The binder covers a largely polar patch of short helices and loops on the omega subunit of bacterial DNA-directed RNA polymerase. The patch is rich in acidic side chains, with some arginine and hydrophobic surface among them.

Target sequence: MARVTVEDCLDNVDNRFQLVMVATQRSRQLARGSRDAQLPWENDKPTVMALREIAAGLVDRSILNEAVEPPAAKPRPEREFND

Starting antibody Fv: VH: QVQLTESGPGLVAPSQSLSITCTVSGFSLTDSTVHWVRQPPGKGLEWLVVIGVAGRETYNSALKSRLSISKDNSKSQVFLKMNSLQTDDTAMYYCARSNYFDYWGQGTTLTVSS VL: DIELTQSPATLSVTPGDSVSLSCRASQSINTNLHWYQQKSHESPRLLIKYASELESGIPSRFSGSGSGTDFTLSINSVETEDFGMYFCQQSKKKPFTFGGGTKLEIK

Computed backbone of the complex, before any changes:
């Protein structure tokens, strides 16, 4: 039975408040599918996966800058091919 | 006020062991990591080891066989031990808080000489 | 191990000049790069954390930029108290490593 603790994560973030911010943002990325997990899923919820990644040092506060990504609206493809 | 203070033996003979203590105040060892960093005279900085909030120890692999770190949260103290000292271990030894080293101790000089 | 290369090794400037110091990482460290000043016989002093975040109590003439592998510390209008050594340090991967330093000296 593997458990991730707050203390395991605190080695890789500035404080408990930052842990909440990083874990929340990372969990949203994983739940929306906008970013891939960096560890194998083990029947984890996105929040648990986020904490595992932080404890392993794979995710850090830098993802908070990624949280400001613009809307991903691509130009609509041309309607019909004349081919 | 956050403070870190190193204390150590100053002069040690080759092949002996170093024991130095970092005493902290103004924060809890359960809230922040503490690192040891050394600086030989006139040279750059070398990271040695960290002890995490839950006591996880991570060593610089180049020195791992000679280093050990521990802490006593209730006394606000972090302890560094280094075995098999050689003259090139002569340096200033610092303890520092967090992964971005926002606070440093004043350092303690270790001279390894016969 | 992640190697940090600082350049130039020495910068000689006149007070009032603006300067930039470079730190390059051997692999991406995202923004896990911190800058320190060390004056003779003193402990290092944190200036910038996480590439661009100015530490409390540090004059606003200091600034940092960069991400990935290329990082810059800038000093706008150098003052006489700014001379000394400047080091960068990465916290992306253990062992944490430091650059070799840039000496800033006043002409």

All structures and outcomes here come from computational prediction and assessment of the interface, not from measurement. Binder residues carry H: or L: for the heavy or light chain, target residues have no prefix, and numbering is sequential along each chain.

At the start, the heavy chain lies against the stretch from Glu7 to Arg16, while the light chain reaches Asp14, Asp60 and Arg61.

## Mutant 1: H:G52N

H:G52N, in CDR-H2, is predicted to be neutral. Where glycine only grazes Asp11, asparagine hydrogen bonds to it. The binder also shifts, so that H:Arg56 and H:Asn99 gain contacts while H:Thr33 and H:Val53 lose some, and these changes may cancel. The starting design remains the running best.

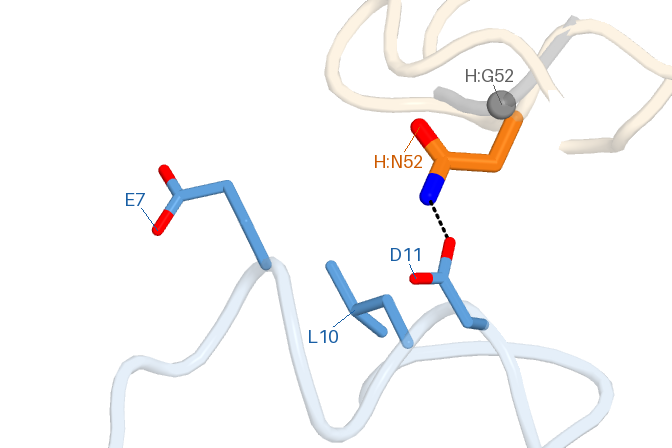
H:G52N near Glu7, Leu10 and Asp11, with the old binder laid onto the new pose, the old side chain gray, the new one orange and target residues blue. These views use one predicted model apiece and draw its polar contacts as dashes; the text goes by what most predictions agree on, which may be fewer bonds.

## Mutant 2: H:N99S

Predicted affinity falls with H:N99S in CDR-H3, and it is dropped. Asparagine hydrogen bonds to the backbone of Asp11. Serine may be too short to do so, but the mutant cannot be placed reliably, so its contacts are unknown.

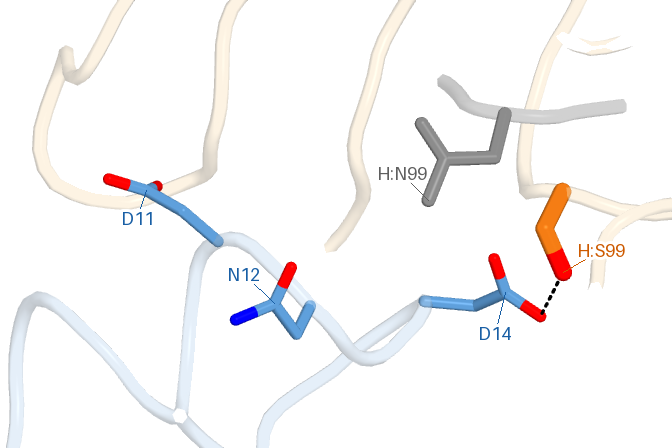
H:N99S with Asp11, Asn12 and Asp14.

## Mutant 3: H:N99F

At the same position, H:N99F brings a predicted gain and becomes the running best. Phenylalanine gives up the hydrogen bond to Asp11, lies along Asp11, Asn12, Val13 and Asp14, and bonds to Asp14 through its own backbone. The pose shifts, bringing H:Lys94 to the Asp11 backbone at the cost of contacts from H:Thr33 and H:Val53. Broad coverage of this loop by a ring seems to outweigh those losses.

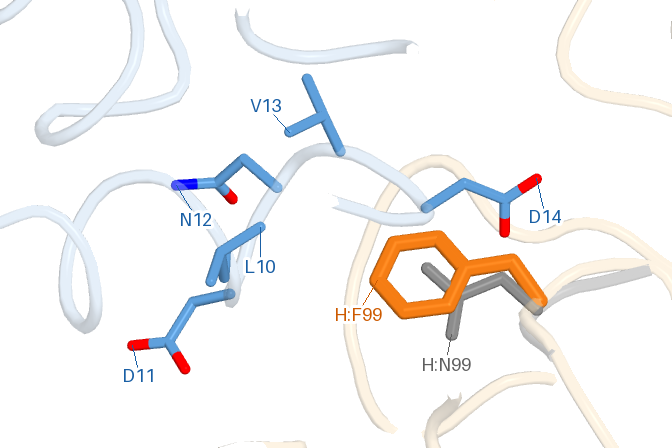
H:N99F beside Leu10 through Asp14, with the old binder laid onto the new pose.

## Mutant 4: L:T31H

L:T31H, in CDR-L1, gives a large predicted loss and is discarded. Threonine sits at the edge of contact with Ser62 and Asn65. The bulkier histidine may not fit there, though the modelled complex is too uncertain to show this.

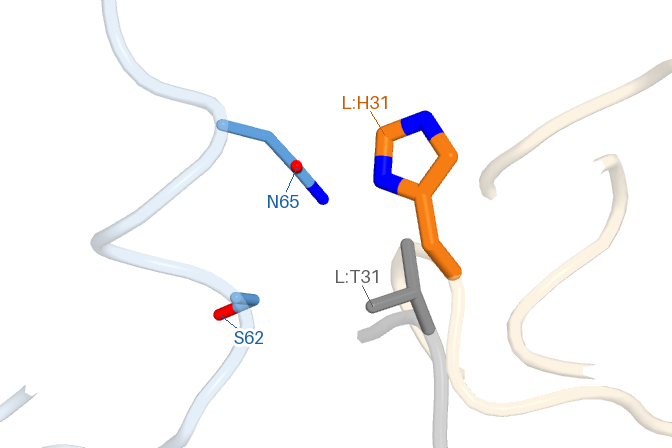
L:T31H with Ser62 and Asn65.

## Mutant 5: H:G52N

Made alongside H:Phe99, H:G52N gives a large predicted gain and is carried forward. Glycine has no stable contact here, and asparagine only brushes Leu10 and Asp11. H:Thr33 settles against Asp14, while H:Thr30, H:Ala54 and H:Phe99 each lose an interaction. These contacts do not explain the size of the gain. The same substitution was neutral with H:Asn99, so its value appears to depend on the background.

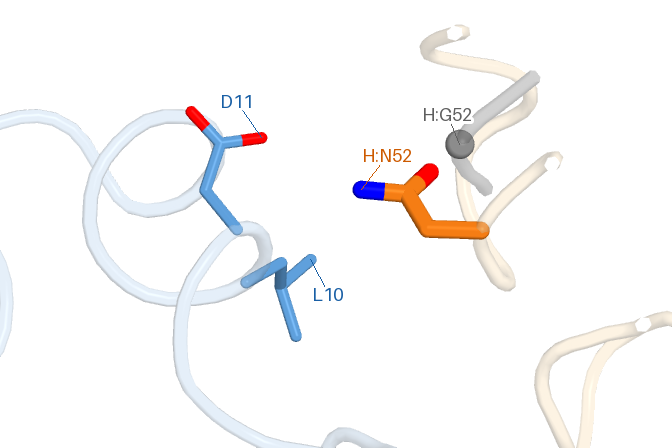
H:G52N with Leu10 and Asp11.

## Mutant 6: L:N30S

Predicted affinity holds steady with L:N30S in CDR-L1, which is not kept. Asparagine skims Asp60 and Ser62, whereas serine hydrogen bonds to Ser62. Any benefit may be offset by H:Arg56 losing its packing against Asp11.

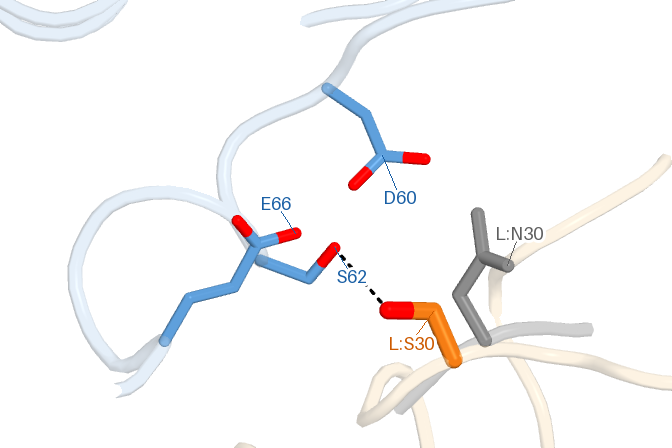
L:N30S with Asp60, Ser62 and Glu66.

## Mutant 7: H:S32N

The CDR-H1 substitution H:S32N is predicted to be neutral, leaving the running best unchanged. Serine has marginal contact with Asp14, and asparagine finds no consistent partner. Hydrogen bonds appear from H:Asn52 to the Leu10 backbone and from the H:Phe99 backbone to Asp14, without evident benefit.

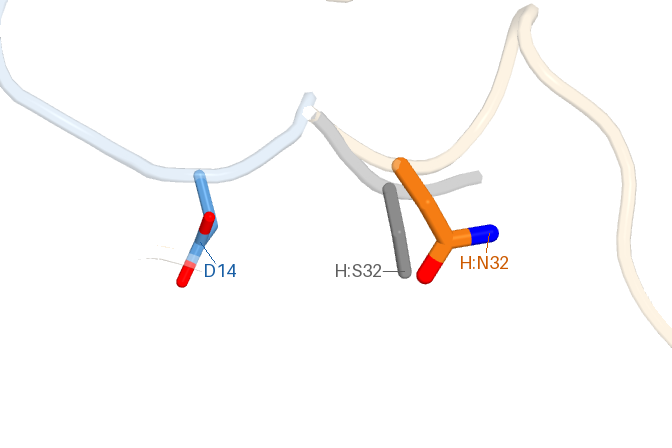
H:S32N with Asp14.

## Mutant 8: H:A54M/H:Y100A

Predicted affinity rises with H:A54M/H:Y100A, and both substitutions enter the running best. In CDR-H2, H:Ala54 hardly reaches Leu10 and Arg16, while the longer methionine rests against Glu7 and Leu10. H:Asn52 also gains a hydrogen bond to the Leu10 backbone. At position 100 in CDR-H3, neither tyrosine nor alanine holds a stable target contact in this background. The added nonpolar packing is a plausible cause, but neither substitution is tested alone.

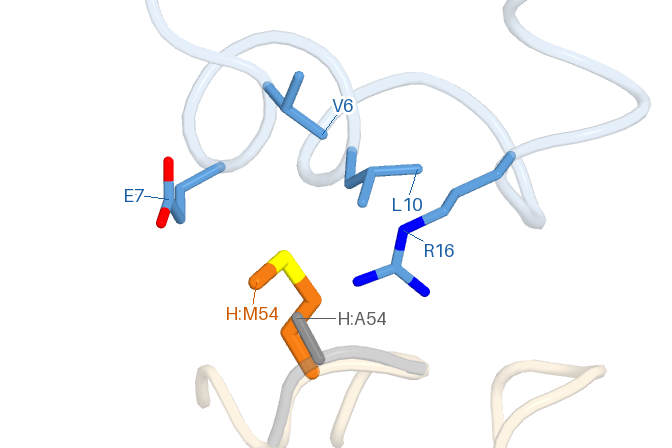
H:A54M with Val6, Glu7, Leu10 and Arg16.

## Mutant 9: H:M54L

H:M54L makes no appreciable difference to predicted affinity, so methionine stays. Leucine covers Glu7 and Leu10 as methionine does, suggesting that a sizeable aliphatic side chain is enough.

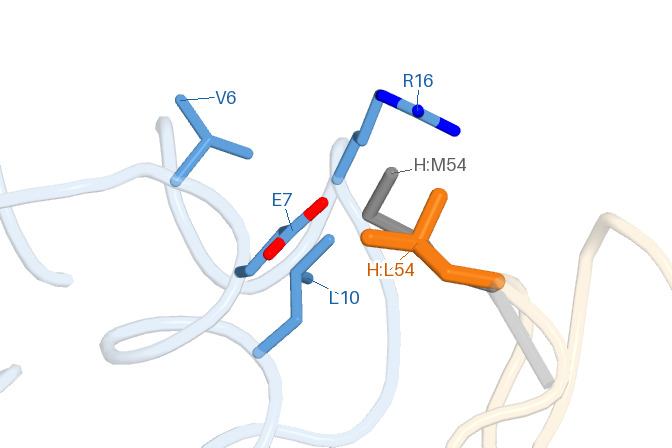
H:M54L with Val6, Glu7, Leu10 and Arg16.

## Mutant 10: L:N32Q

In CDR-L1, L:N32Q is predicted to be deleterious and is set aside. Asparagine hydrogen bonds to Asp60 and Ser62, but glutamine merely leans on Asp60. Its extra methylene probably carries the same amide group out of bonding position.

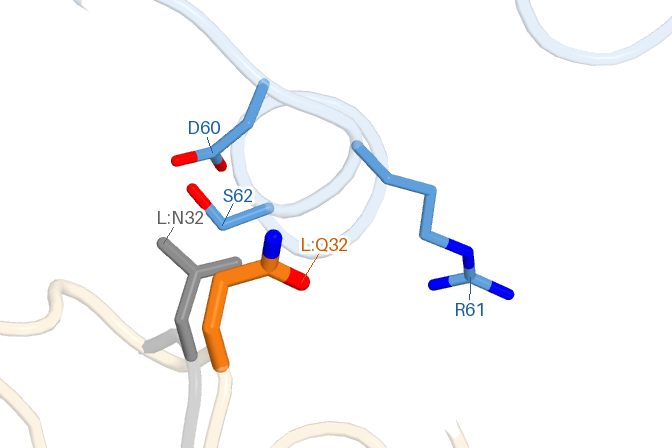
L:N32Q with Asp60, Arg61 and Ser62.

## Mutant 11: H:R56H

The predicted effect of H:R56H, in CDR-H2, is neutral, and arginine is retained. Its salt bridges to Asp8 and Asp11 give way to a histidine that packs against Asp11 and hydrogen bonds to it. H:Asn52 also gains a bond to Asp11. Together these apparently compensate for the lost charge pairing.

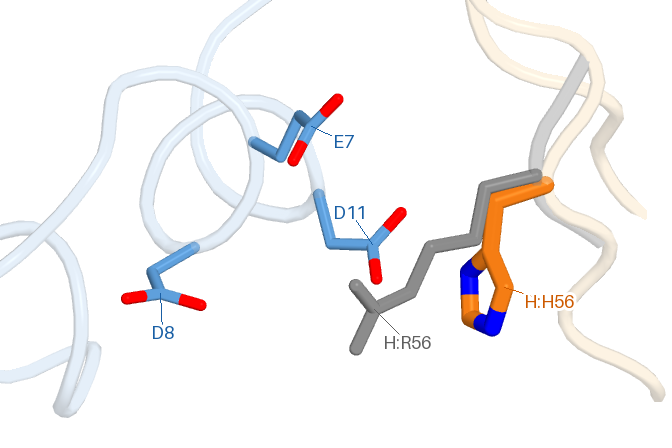
H:R56H with Glu7, Asp8 and Asp11.

## Mutant 12: L:K92I

A predicted loss follows L:K92I in CDR-L3, so lysine stays. Lysine forms a salt bridge with Asp60 and a hydrogen bond to the Gly57 backbone. Isoleucine can make neither and scarcely meets Asp60, which likely accounts for the loss. The backbone bond from L:Tyr50 to Asn65 also disappears.

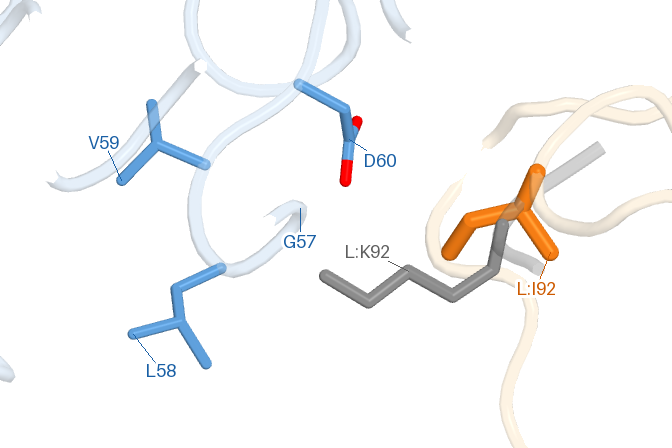
L:K92I with Gly57, Leu58, Val59 and Asp60.

## Mutant 13: L:T31P

With L:T31P, predicted affinity falls sharply, and the mutant is discarded. In the running best, threonine now hydrogen bonds to Asn65. Proline instead sits against Ser62, and L:Lys92 loses its salt bridge to Asp60. Proline has no hydrogen bond donor and restricts the backbone, so it may disturb neighbouring contacts too. Taken with the histidine result, this suggests a site suited to a small polar residue.

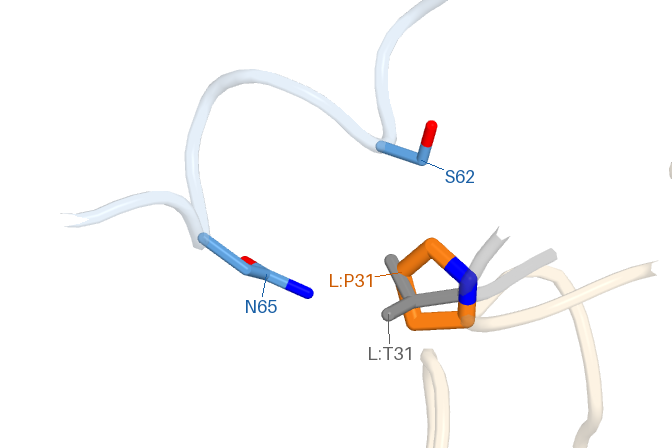
L:T31P with Ser62 and Asn65.

## Mutant 14: H:M54H

H:M54H is predicted to be deleterious and is not adopted. Histidine keeps methionine's contact with Glu7 but loses the one with Leu10. Since methionine and leucine both pack there, and alanine barely reaches, nonpolar contact with Leu10 is probably what this position contributes.

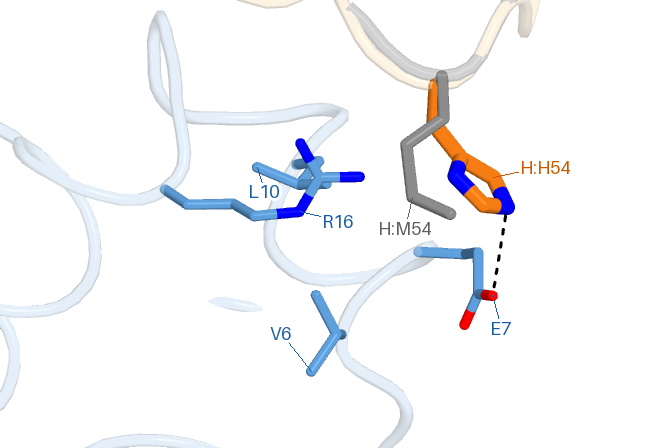
H:M54H with Val6, Glu7, Leu10 and Arg16.

## Mutant 15: L:E53T

L:E53T, in CDR-L2, produces a large predicted loss, and glutamate is kept. Glutamate forms a salt bridge with Arg61 and both hydrogen bonds to and packs against Asn65. The short, uncharged threonine retains only a faint contact with Asn65, and L:Thr31 loses its bond to that residue. The loss probably reflects this whole polar network coming apart.

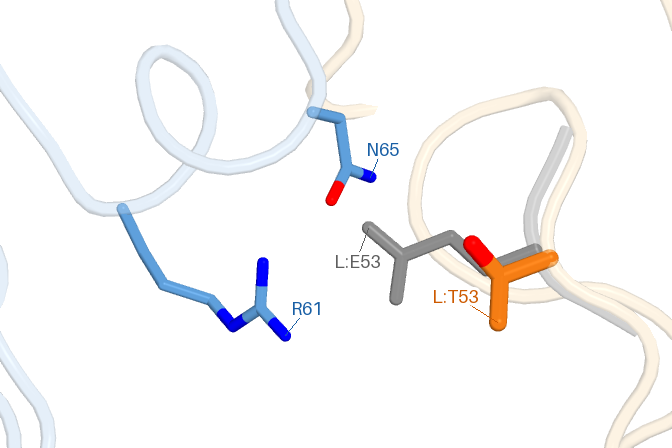
L:E53T with Arg61 and Asn65.

## What the target wants

The best design overall is mutant 8, which carries H:G52N/H:A54M/H:N99F/H:Y100A. It shows a large predicted gain over the start, and its interface is modelled with confidence.

Final sequence: VH: QVQLTESGPGLVAPSQSLSITCTVSGFSLTDSTVHWVRQPPGKGLEWLVVINVMGRETYNSALKSRLSISKDNSKSQVFLKMNSLQTDDTAMYYCARSFAFDYWGQGTTLTVSS VL: DIELTQSPATLSVTPGDSVSLSCRASQSINTNLHWYQQKSHESPRLLIKYASELESGIPSRFSGSGSGTDFTLSINSVETEDFGMYFCQQSKKKPFTFGGGTKLEIK

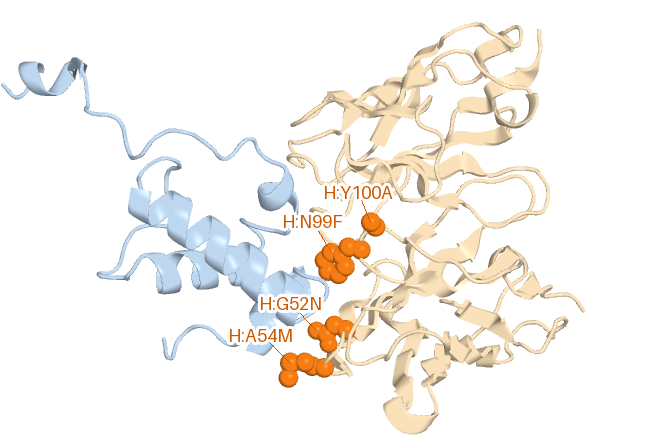
The final complex, with the target pale blue, the binder pale orange and side chains that differ from the start as orange spheres.

On the heavy chain, the predictions favor phenylalanine at H:99, spread over the loop from Asn12 to Asp14. With it in place, they favor asparagine at H:52, which bonds to the Leu10 backbone in the final model. H:54 suits methionine or leucine against Glu7 and Leu10. H:56 accepts arginine or histidine facing Asp11, and H:100 does not appear to need a ring in this background.

On the light chain, the predictions favor keeping the original polar contacts: an acid at L:53 for Arg61 and Asn65, lysine at L:92 for Asp60 and Gly57, a short amide at L:32 for Asp60 and Ser62, and threonine at L:31 for Asn65.

They weigh most heavily against histidine or proline at L:31 and threonine at L:53. They also disfavor isoleucine at L:92, a longer amide at L:32, histidine at H:54 and serine at H:99.